# Nanobody design review: a Catenulispora AP2/ERF domain-containing protein

Target sequence: MNVSSHPTIPGLCNGWGDGFFSTIRAMNLPEGRRWRTNAWRTRENTHDYLGDFTSRADAVAAVAEWAGGDL

Starting nanobody, numbered sequentially along the chain: QVQLQESGGGLVQAGGSLRLSCAVSGSISDIKFIGWYRQAPGKQREFVASIILGGSTDYRDSVKGRFTISRDNAKNTVYLQMNSLKPEDTAVYYCNALVYRSSNTSGLYDYWGQGTQVTVSS

The two are predicted to dock like this:
């Protein structure tokens, strides 16, 4: 799984791998800073909201688990 | 807003070639993903090929080695070069893009083209 920060949009990073693409966006919510995570299965053309995580690392791990062994 | 326009479809004999284009226009900040999908009458839409910008290409197994996806950075246009066409490739071909818009960069927006007919005769 590949992860990189977006070159111009602050607090945004993208993940991708075989058959998937994801976004992880830093959010300042009332309960604190969260990483809002969405992912697309590109072959099925489907989208899943994975959650708001308390760390970027947890968001990355959630995408990897959701991808189902693309690790 | 954002529009996707496919072109390059048509009628071709088996073994022939076509080059499809997907042009993306409108108020966009960045294009992160462009994919080609196809649908024959009475069948489910299926994935054909995709490109993640700054990343990799992907292909349906049945088109690997025959189809090539590429991008013209100067024109916000993606091409699907289709070689060694078979009757089974007959379908309407759609492009799909995930983009960041100029007016709202909070998330990716999903846009589809109208489709272009590809017909491969035996």
């Amino acid at each position: 799984m590949n992860v990189s920060s977006h070159p111009t949009i602050p607090g945004l990073c993208n993940g991708w791998g075989d058959g998937f693409f994801s976004t992880i966006r830093a959010m300042n919510l009332p309960e604190g800073r969260r990483w809002r995570t969405n992912a697309w299965r590109t072959r099925e053309n489907t989208h899943d909201y994975l959650g708001d995580f308390t760390s970027r690392a947890d968001a990355v791990a959630a995408v990897a688990e959701w991808a189902g062994g693309d690790l | 807003q954002v529009q996707l326009q496919e072109s390059g479809g048509g009628l071709v004999q088996a073994g022939g070639s076509l080059r499809l284009s997907c042009a993306v226009s409108g108020s966009i900040s960045d294009i992160k993903f462009i994919g080609w999908y196809r649908q024959a009458p009475g069948k489910q839409r299926e994935f054909v090929a995709s490109i993640i910008l700054g990343g990799s290409t992907d292909y349906r197994d049945s088109v690997k080695g025959r189809f090539t996806i590429s991008r013209d950075n100067a024109k916000n246009t993606v091409y699907l070069q289709m070689n060694s066409l078979k009757p089974e490739d007959t379908a309407v071909y759609y492009c799909n893009a995930l983009v960041y818009r100029s007016s709202n960069t909070s998330g990716l927006y999903d846009y589809w083209g109208q489709g272009t007919q590809v017909t491969v005769s035996s």

All structures and binding effects described here are computed predictions, and none has been measured.

## CDR1 and CDR3

The first candidate is K32E/G107D. In the starting nanobody, K32 rests against target F21 and G107 has no stable contact. After these mutations, the binder shows a predicted gain in affinity, and it becomes the current lead. E32 keeps the F21 contact and hydrogen-bonds to target N14, while D107 forms a salt bridge with target R25. Both changes make the binder more negative, which plausibly suits this arginine-bearing face.

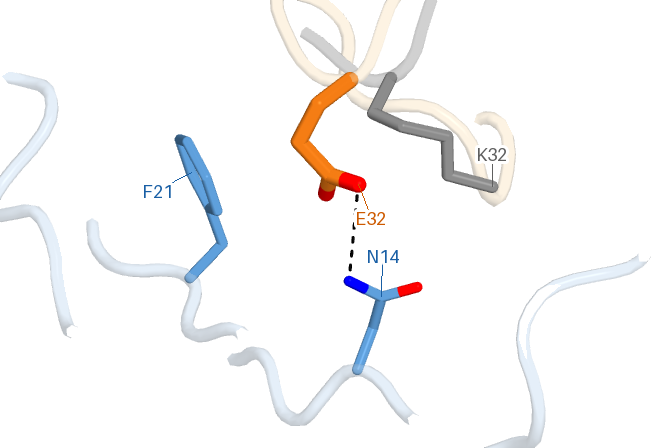
K32E beside target N14 and F21, with the old side chain in gray, the new one in orange and target residues in blue. Only one of the repeated predictions is pictured each time, with dashes for its possible hydrogen bonds; only those that persist from model to model count as bonds in the text.

F33V/Y100D/S102L changes F33, which lies against target F21 and T42, Y100, which covers target H6, I9 and L12, and S102, which grazes target I9. What it does is sharply reduce predicted binding, and the lead stands. No reliable pose emerges. Removing two aromatic rings and placing a charge by a nonpolar patch are plausible causes.

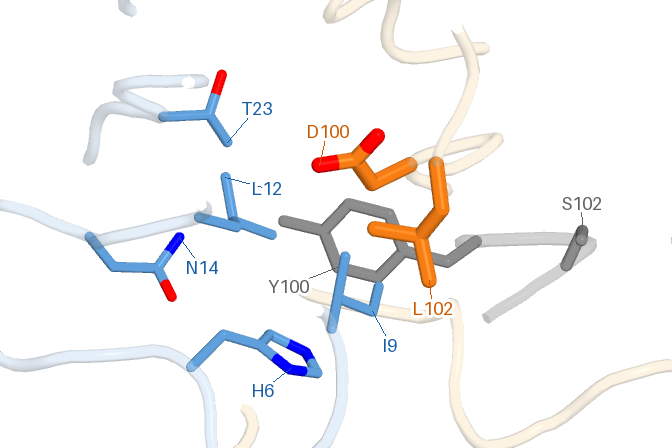
Y100D and S102L, laid onto the earlier pose, near target H6, I9, L12, N14 and T23.

Next is S29W/F33W, where S29 has no lasting contact and F33 touches target F21 and T42. The result is a predicted looser binder than the current lead, and it is dropped. W29 finds no partner. W33 keeps the old contacts, but the pose moves and binder S106 loses target L12 and R25, so the larger ring may fit poorly.

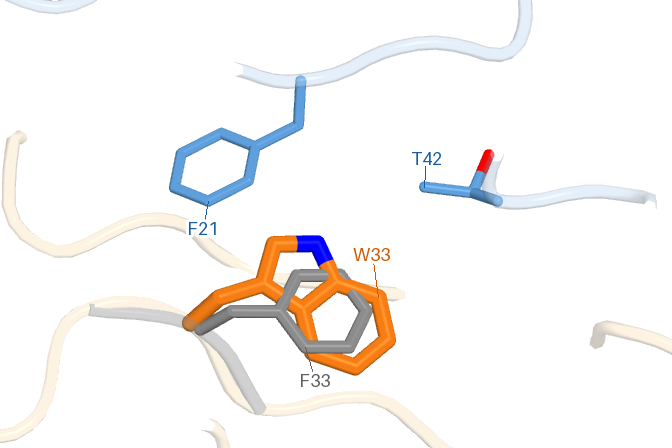
F33W near target F21 and T42, with the old binder laid onto the new pose.

In I52V/S106V/L108P, the outgoing I52 touches target W16, S106 touches target L12 and hydrogen-bonds to R25, and L108 lies on target W40. Under these mutations, predicted affinity goes up, and all three are kept. The binder settles differently, with V52 on target F21, V106 on M27, and P108 on N38 and W40. Binder D30 and E32 pair with target R25, while Y100 leaves its patch. Proline may stiffen CDR3 and valine adds nonpolar contact, though their effects cannot be separated.

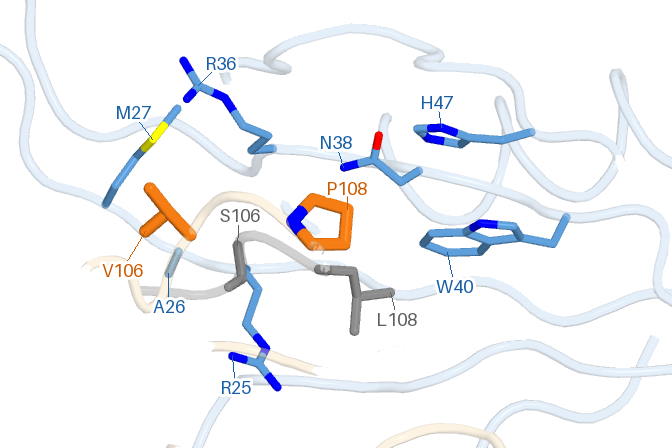
S106V and L108P near target R25, M27, R36, N38 and W40, with the old binder laid onto the new pose.

D30S/D110S removes two acids: D30, paired with target R25, and D110, which has no steady partner. The binder shows a computed gain in affinity and becomes the current lead. S30 hydrogen-bonds to target H6, and S110 remains free. Binder E32 also lets go of target R25, which now bonds to the backbone of binder S103, and Y100 returns to target I9 and L12. This arrangement seems to outweigh the lost salt bridges.

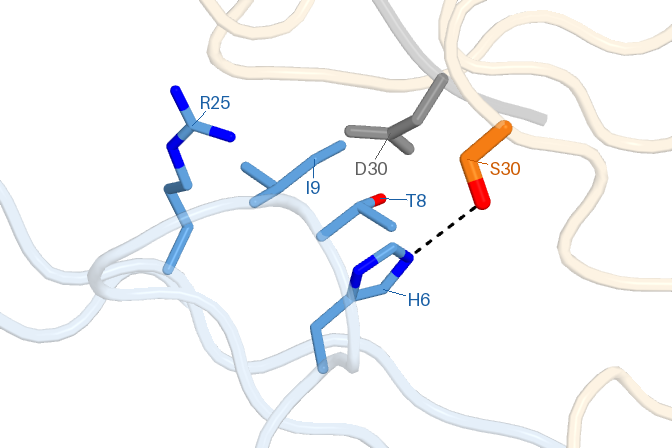
D30S near target H6, T8, I9 and R25.

## CDR2 and its neighboring loops

D58W/Y100K replaces D58, which forms a salt bridge with target R43 but sits near the like-charged D18, and Y100, which covers target I9, L12 and T23. The effect is to reduce predicted binding severely, so neither is kept. The binder has no dependable pose. Any relief from repulsion is probably outweighed by losing the salt bridge, the aromatic cover or both.

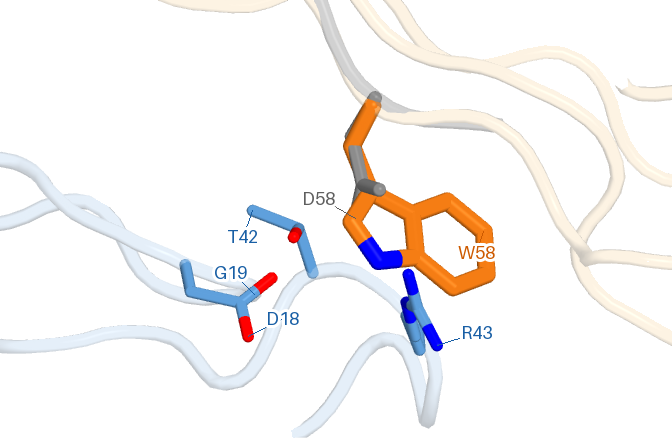
D58W, laid onto the earlier pose, near target D18, G19, T42 and R43.

I34D/L53I alters I34, which makes no stable target contact, and L53, which meets target H6 and P7. This candidate is predicted to bind more tightly and takes over as the current lead. I53 keeps both contacts and adds target F21, suggesting that its branching fits better. D34 has no steady partner, so the contacts do not reveal its role.

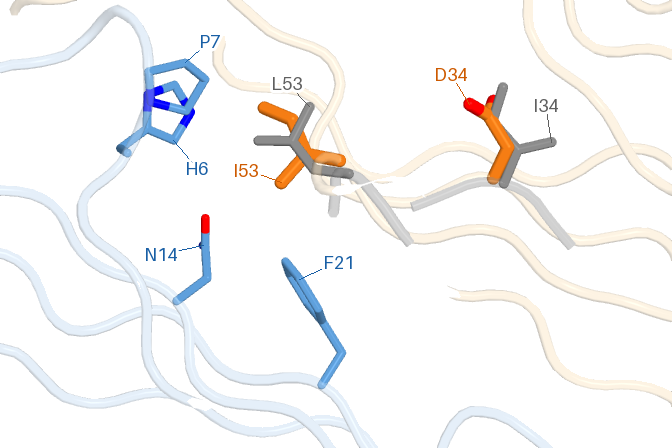
L53I and I34D, with target H6, P7, N14 and F21.

I53H/S103W changes I53, lying on target H6, P7 and F21, and S103, whose backbone bonds to target R25. Predicted affinity goes down steeply, and the lead is unchanged. W103 preserves the backbone bond, but H53 loses F21 and binder S30 loses target H6. A polar ring is probably a poor substitute for isoleucine here.

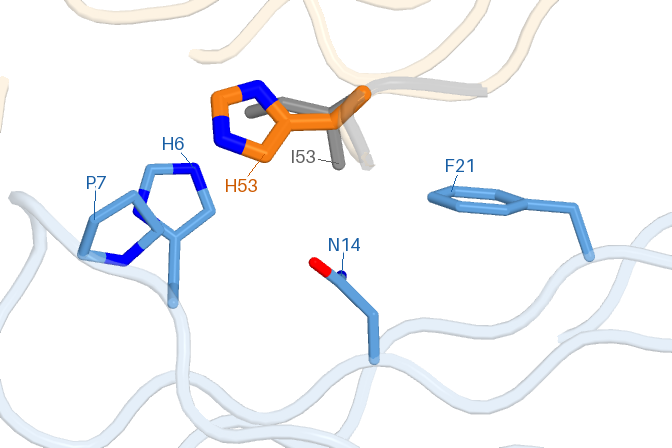
I53H near target H6, P7, N14 and F21.

V52F/L98M acts on the target's aromatic residues, with V52 against W16 and F21, and L98 against F21 and W40. The binder shows a predicted loss in affinity and is set aside. Both replacements keep those contacts, and F52 adds target T42. However, binder S30, I53 and Y100 lose target H6, F21 and I9 respectively, which hints that extra bulk displaces the neighbors.

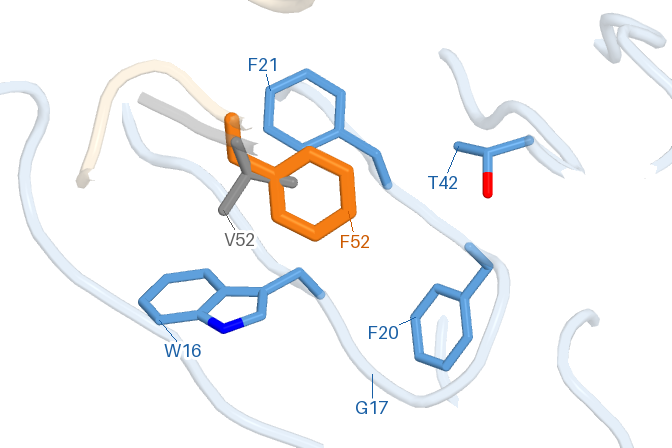
V52F among target W16, G17, F20, F21 and T42.

## Contacts along the target's strands and H6 loop

Y100F/N104H/D107G involves Y100 on target I9, L12 and T23, N104 at the edge of target R25, and D107, which now pairs with target R36 and hydrogen-bonds to N38. What it does is greatly reduce modelled binding, and it is rejected. F100 retains the patch and adds R25, H104 has no steady contact, and G107 only brushes N38. Losing the aspartate's interactions is the likeliest cause, though it is not isolated.

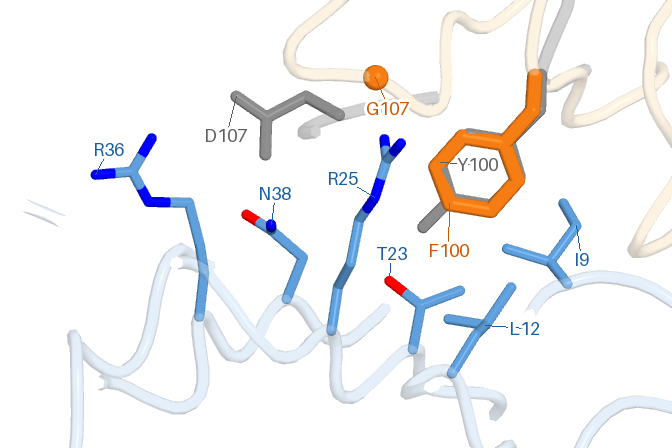
Y100F and D107G near target I9, L12, T23, R25, R36 and N38.

E32L/T105D comes next. E32 hydrogen-bonds to target H6 and N14 and touches F21, while the T105 backbone bonds to target R25. The result is predicted to bind about as tightly as the current lead, which stays. L32 retains only F21, and D105 keeps the backbone bond. An acid near R25 might offset the lost hydrogen bonds, but no new salt bridge appears.

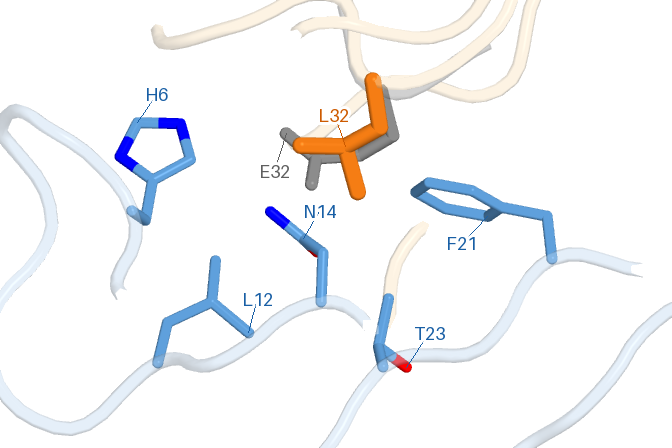
E32L near target H6, L12, N14, F21 and T23.

S30Q/S56W enlarges S30, bonded to target H6, and S56, which skims target W16. Under this pair, computed affinity falls heavily, and both are discarded. Q30 rests on H6 and bonds to target T8 instead, while W56 spreads over target W16, G17 and D18. The added contacts do not explain the loss, although crowding is possible.

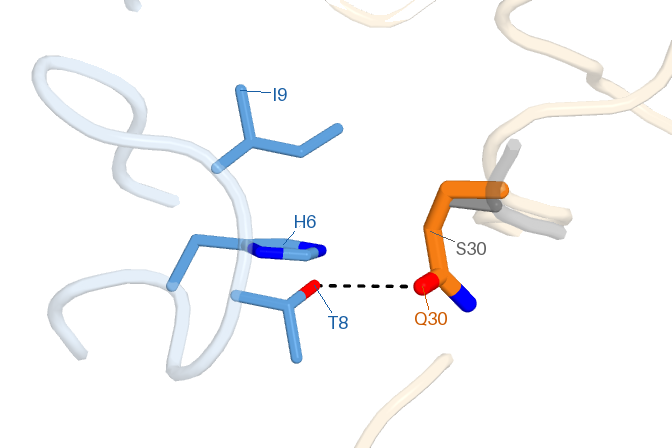
S30Q near target H6, T8 and I9.

S30N/S56N revisits the same serines, next to target H6 and W16 respectively. The binder shows a large predicted loss in affinity, leaving the lead in place. N30 bonds to target H6 and T8 and touches I9, and N56 lies on W16. Again the contacts offer no clear explanation, but at least one site seems to prefer serine.

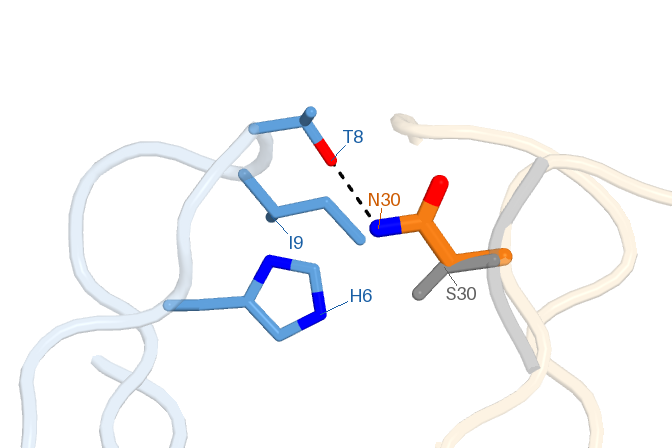
S30N near target H6, T8 and I9.

Y59P/L98Q/S103R replaces Y59, which grazes target R43, L98 on target F21 and W40, and S103 with its backbone bond to target R25. It markedly reduces predicted binding and is not kept. In a shifted pose, Q98 bonds to target W40 and N45 but leaves F21, R103 only brushes target M27, and P59 has no stable contact. Binder S30 and E32 lose their hydrogen bonds. A polar group between aromatic rings may be costly, and proline may distort the CDR2 strand.

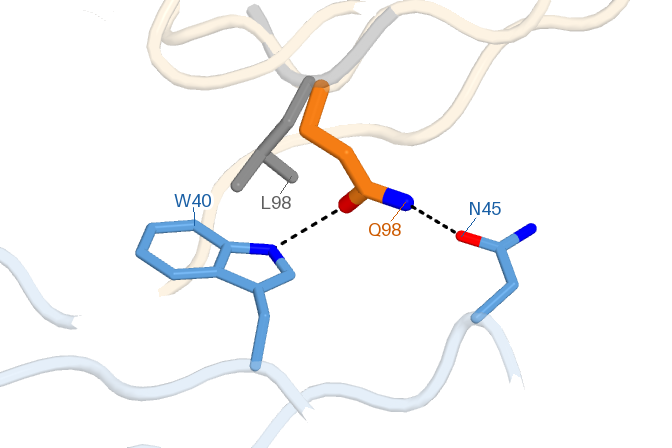
L98Q near target W40 and N45, with the old binder laid onto the new pose.

S30I/L98E changes the serine bonded to target H6 and the leucine on target F21 and W40. This candidate is predicted to be a far looser binder than the current lead, and it is dropped. The pose shifts, with I30 on target I9 and binder E32 losing target H6 and F21. E98 still meets both rings and bonds to W40, which probably does not repay burying a charge.

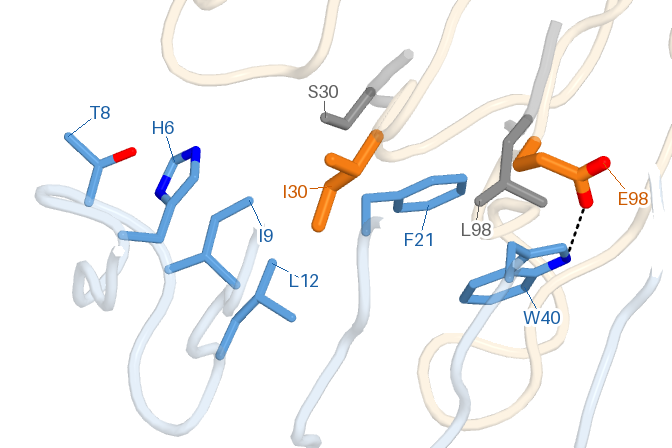
L98E and S30I near target H6, T8, I9, L12, F21 and W40.

E32I/N104E replaces E32, with its contacts to target H6, N14 and F21, and N104, which skims target R25. Predicted affinity goes down, so the lead stands. I32 keeps only F21, and E104 forms no salt bridge. As with L32, binder I53 loses target P7 and F21. Since the contacts look so alike, the poorer outcome may reflect isoleucine's shape or the accompanying mutation.

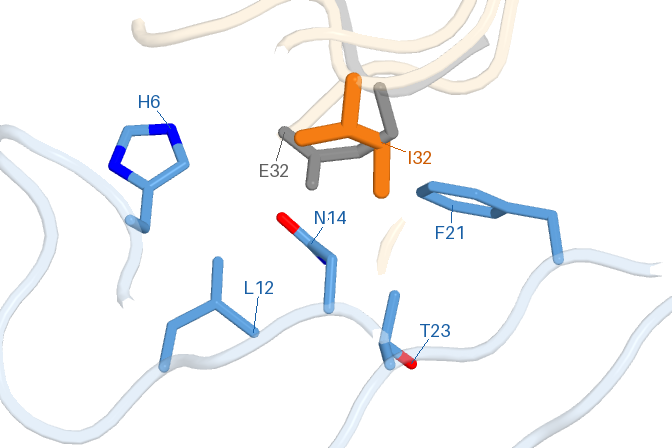
E32I near target H6, L12, N14, F21 and T23.

N104D/V106S alters N104, at the fringe of target R25, and V106, which lies on target M27 and R36. The binder shows a modelled loss in affinity and is passed over. D104 has no steady partner, S106 barely reaches R25, and binder D107 loses its bond to target N38. The valine probably helps hold this stretch of CDR3 in place.

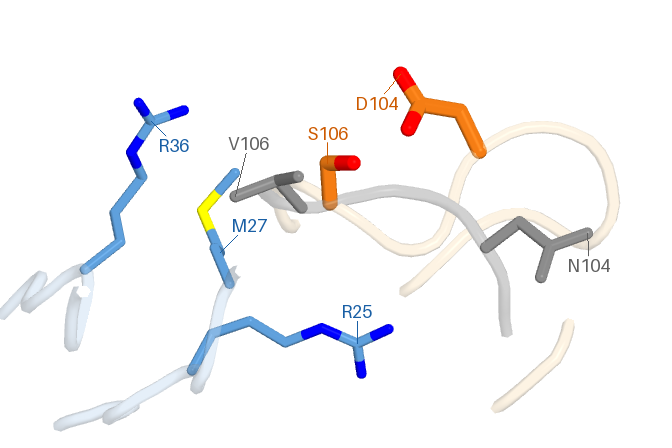
V106S and N104D near target R25, M27 and R36.

F33H/S56M/V106W changes F33 on target T42, S56 beside target W16, and V106 on target M27 and R36. What it does is strongly reduce predicted binding, and none of it is kept. H33 touches target F21 and T42, M56 meets W16, and W106 trades R36 for R25. Binder Y37 and N96 lose their bonds to target N45, so the changes may unsettle the wider interface.

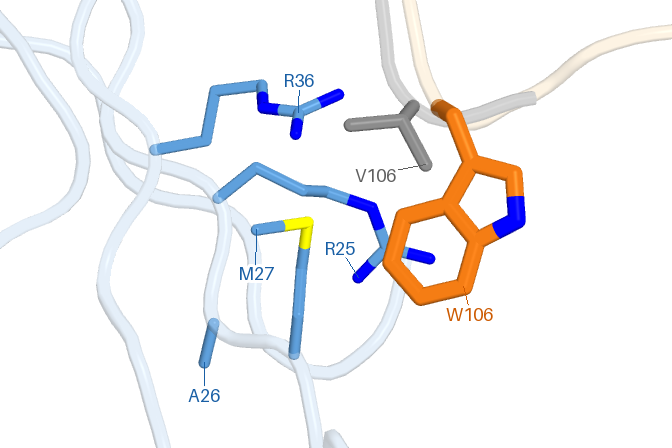
V106W near target R25, A26, M27 and R36.

V52I/S103Y replaces V52, on target W16 and F21, and S103, whose backbone bonds to target R25. The result is predicted to be about as tight a binder as the current lead, which is retained. I52 keeps both rings, while Y103 keeps the backbone bond and adds target P10. Tolerance of a large ring at 103 suggests that H53 was the greater problem in I53H/S103W.

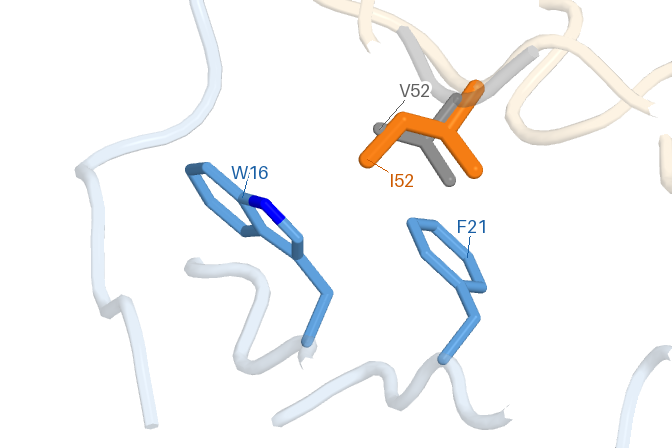
V52I against target W16 and F21.

## The full interface

The best design carries D30S/K32E/I34D/I52V/L53I/S106V/G107D/L108P/D110S. It has a confidently modelled interface and is predicted to bind far better than the starting nanobody.

Final sequence: QVQLQESGGGLVQAGGSLRLSCAVSGSISSIEFDGWYRQAPGKQREFVASIVIGGSTDYRDSVKGRFTISRDNAKNTVYLQMNSLKPEDTAVYYCNALVYRSSNTVDPYSYWGQGTQVTVSS

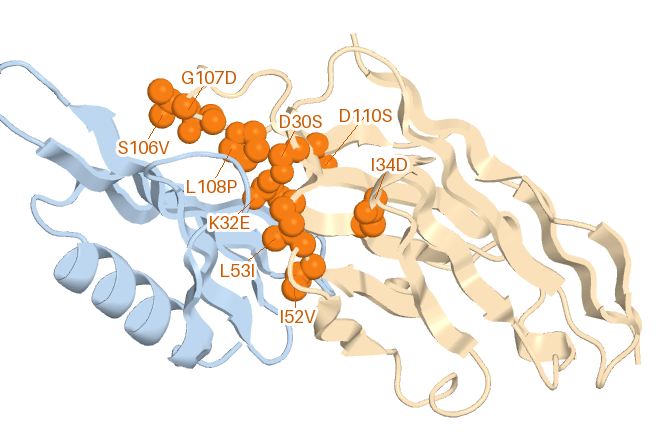
The final complex, with the target in pale blue, the binder in pale orange and side chains that differ from the start as orange spheres.

Because every candidate combines mutations, preferences at single positions are inferences. The predictions favor compact nonpolar side chains on the target's aromatic surface: valine or isoleucine at binder 52 for W16 and F21, isoleucine at 53 for H6, P7 and F21, and leucine at 98 for F21 and W40. They also favor V106 on target M27 and R36, P108 on target W40, F33 on target T42, and an aromatic residue at 100 over target I9, L12 and T23.

Around these, the predictions favor acids facing the target's arginines, with binder D107 at R36 and D58 at R43. Binder S30 and E32 supply hydrogen bonds to target H6, and E32 also to N14, though leucine at 32 is tolerated alongside T105D. Binder Y37 and N96 hold target N45. Binder positions 103 and 105 bond to target R25 through the backbone and appear to allow some variety.

The predictions argue against charge at binder 98 or 100, polar replacements at 53 or 98, a large ring at 52, swapping F33 or V106, removing D107, and enlarging the serines at 30 and 56. Extra contacts often come with weaker predicted binding, so a side chain that fits without displacing its neighbors is the better prospect.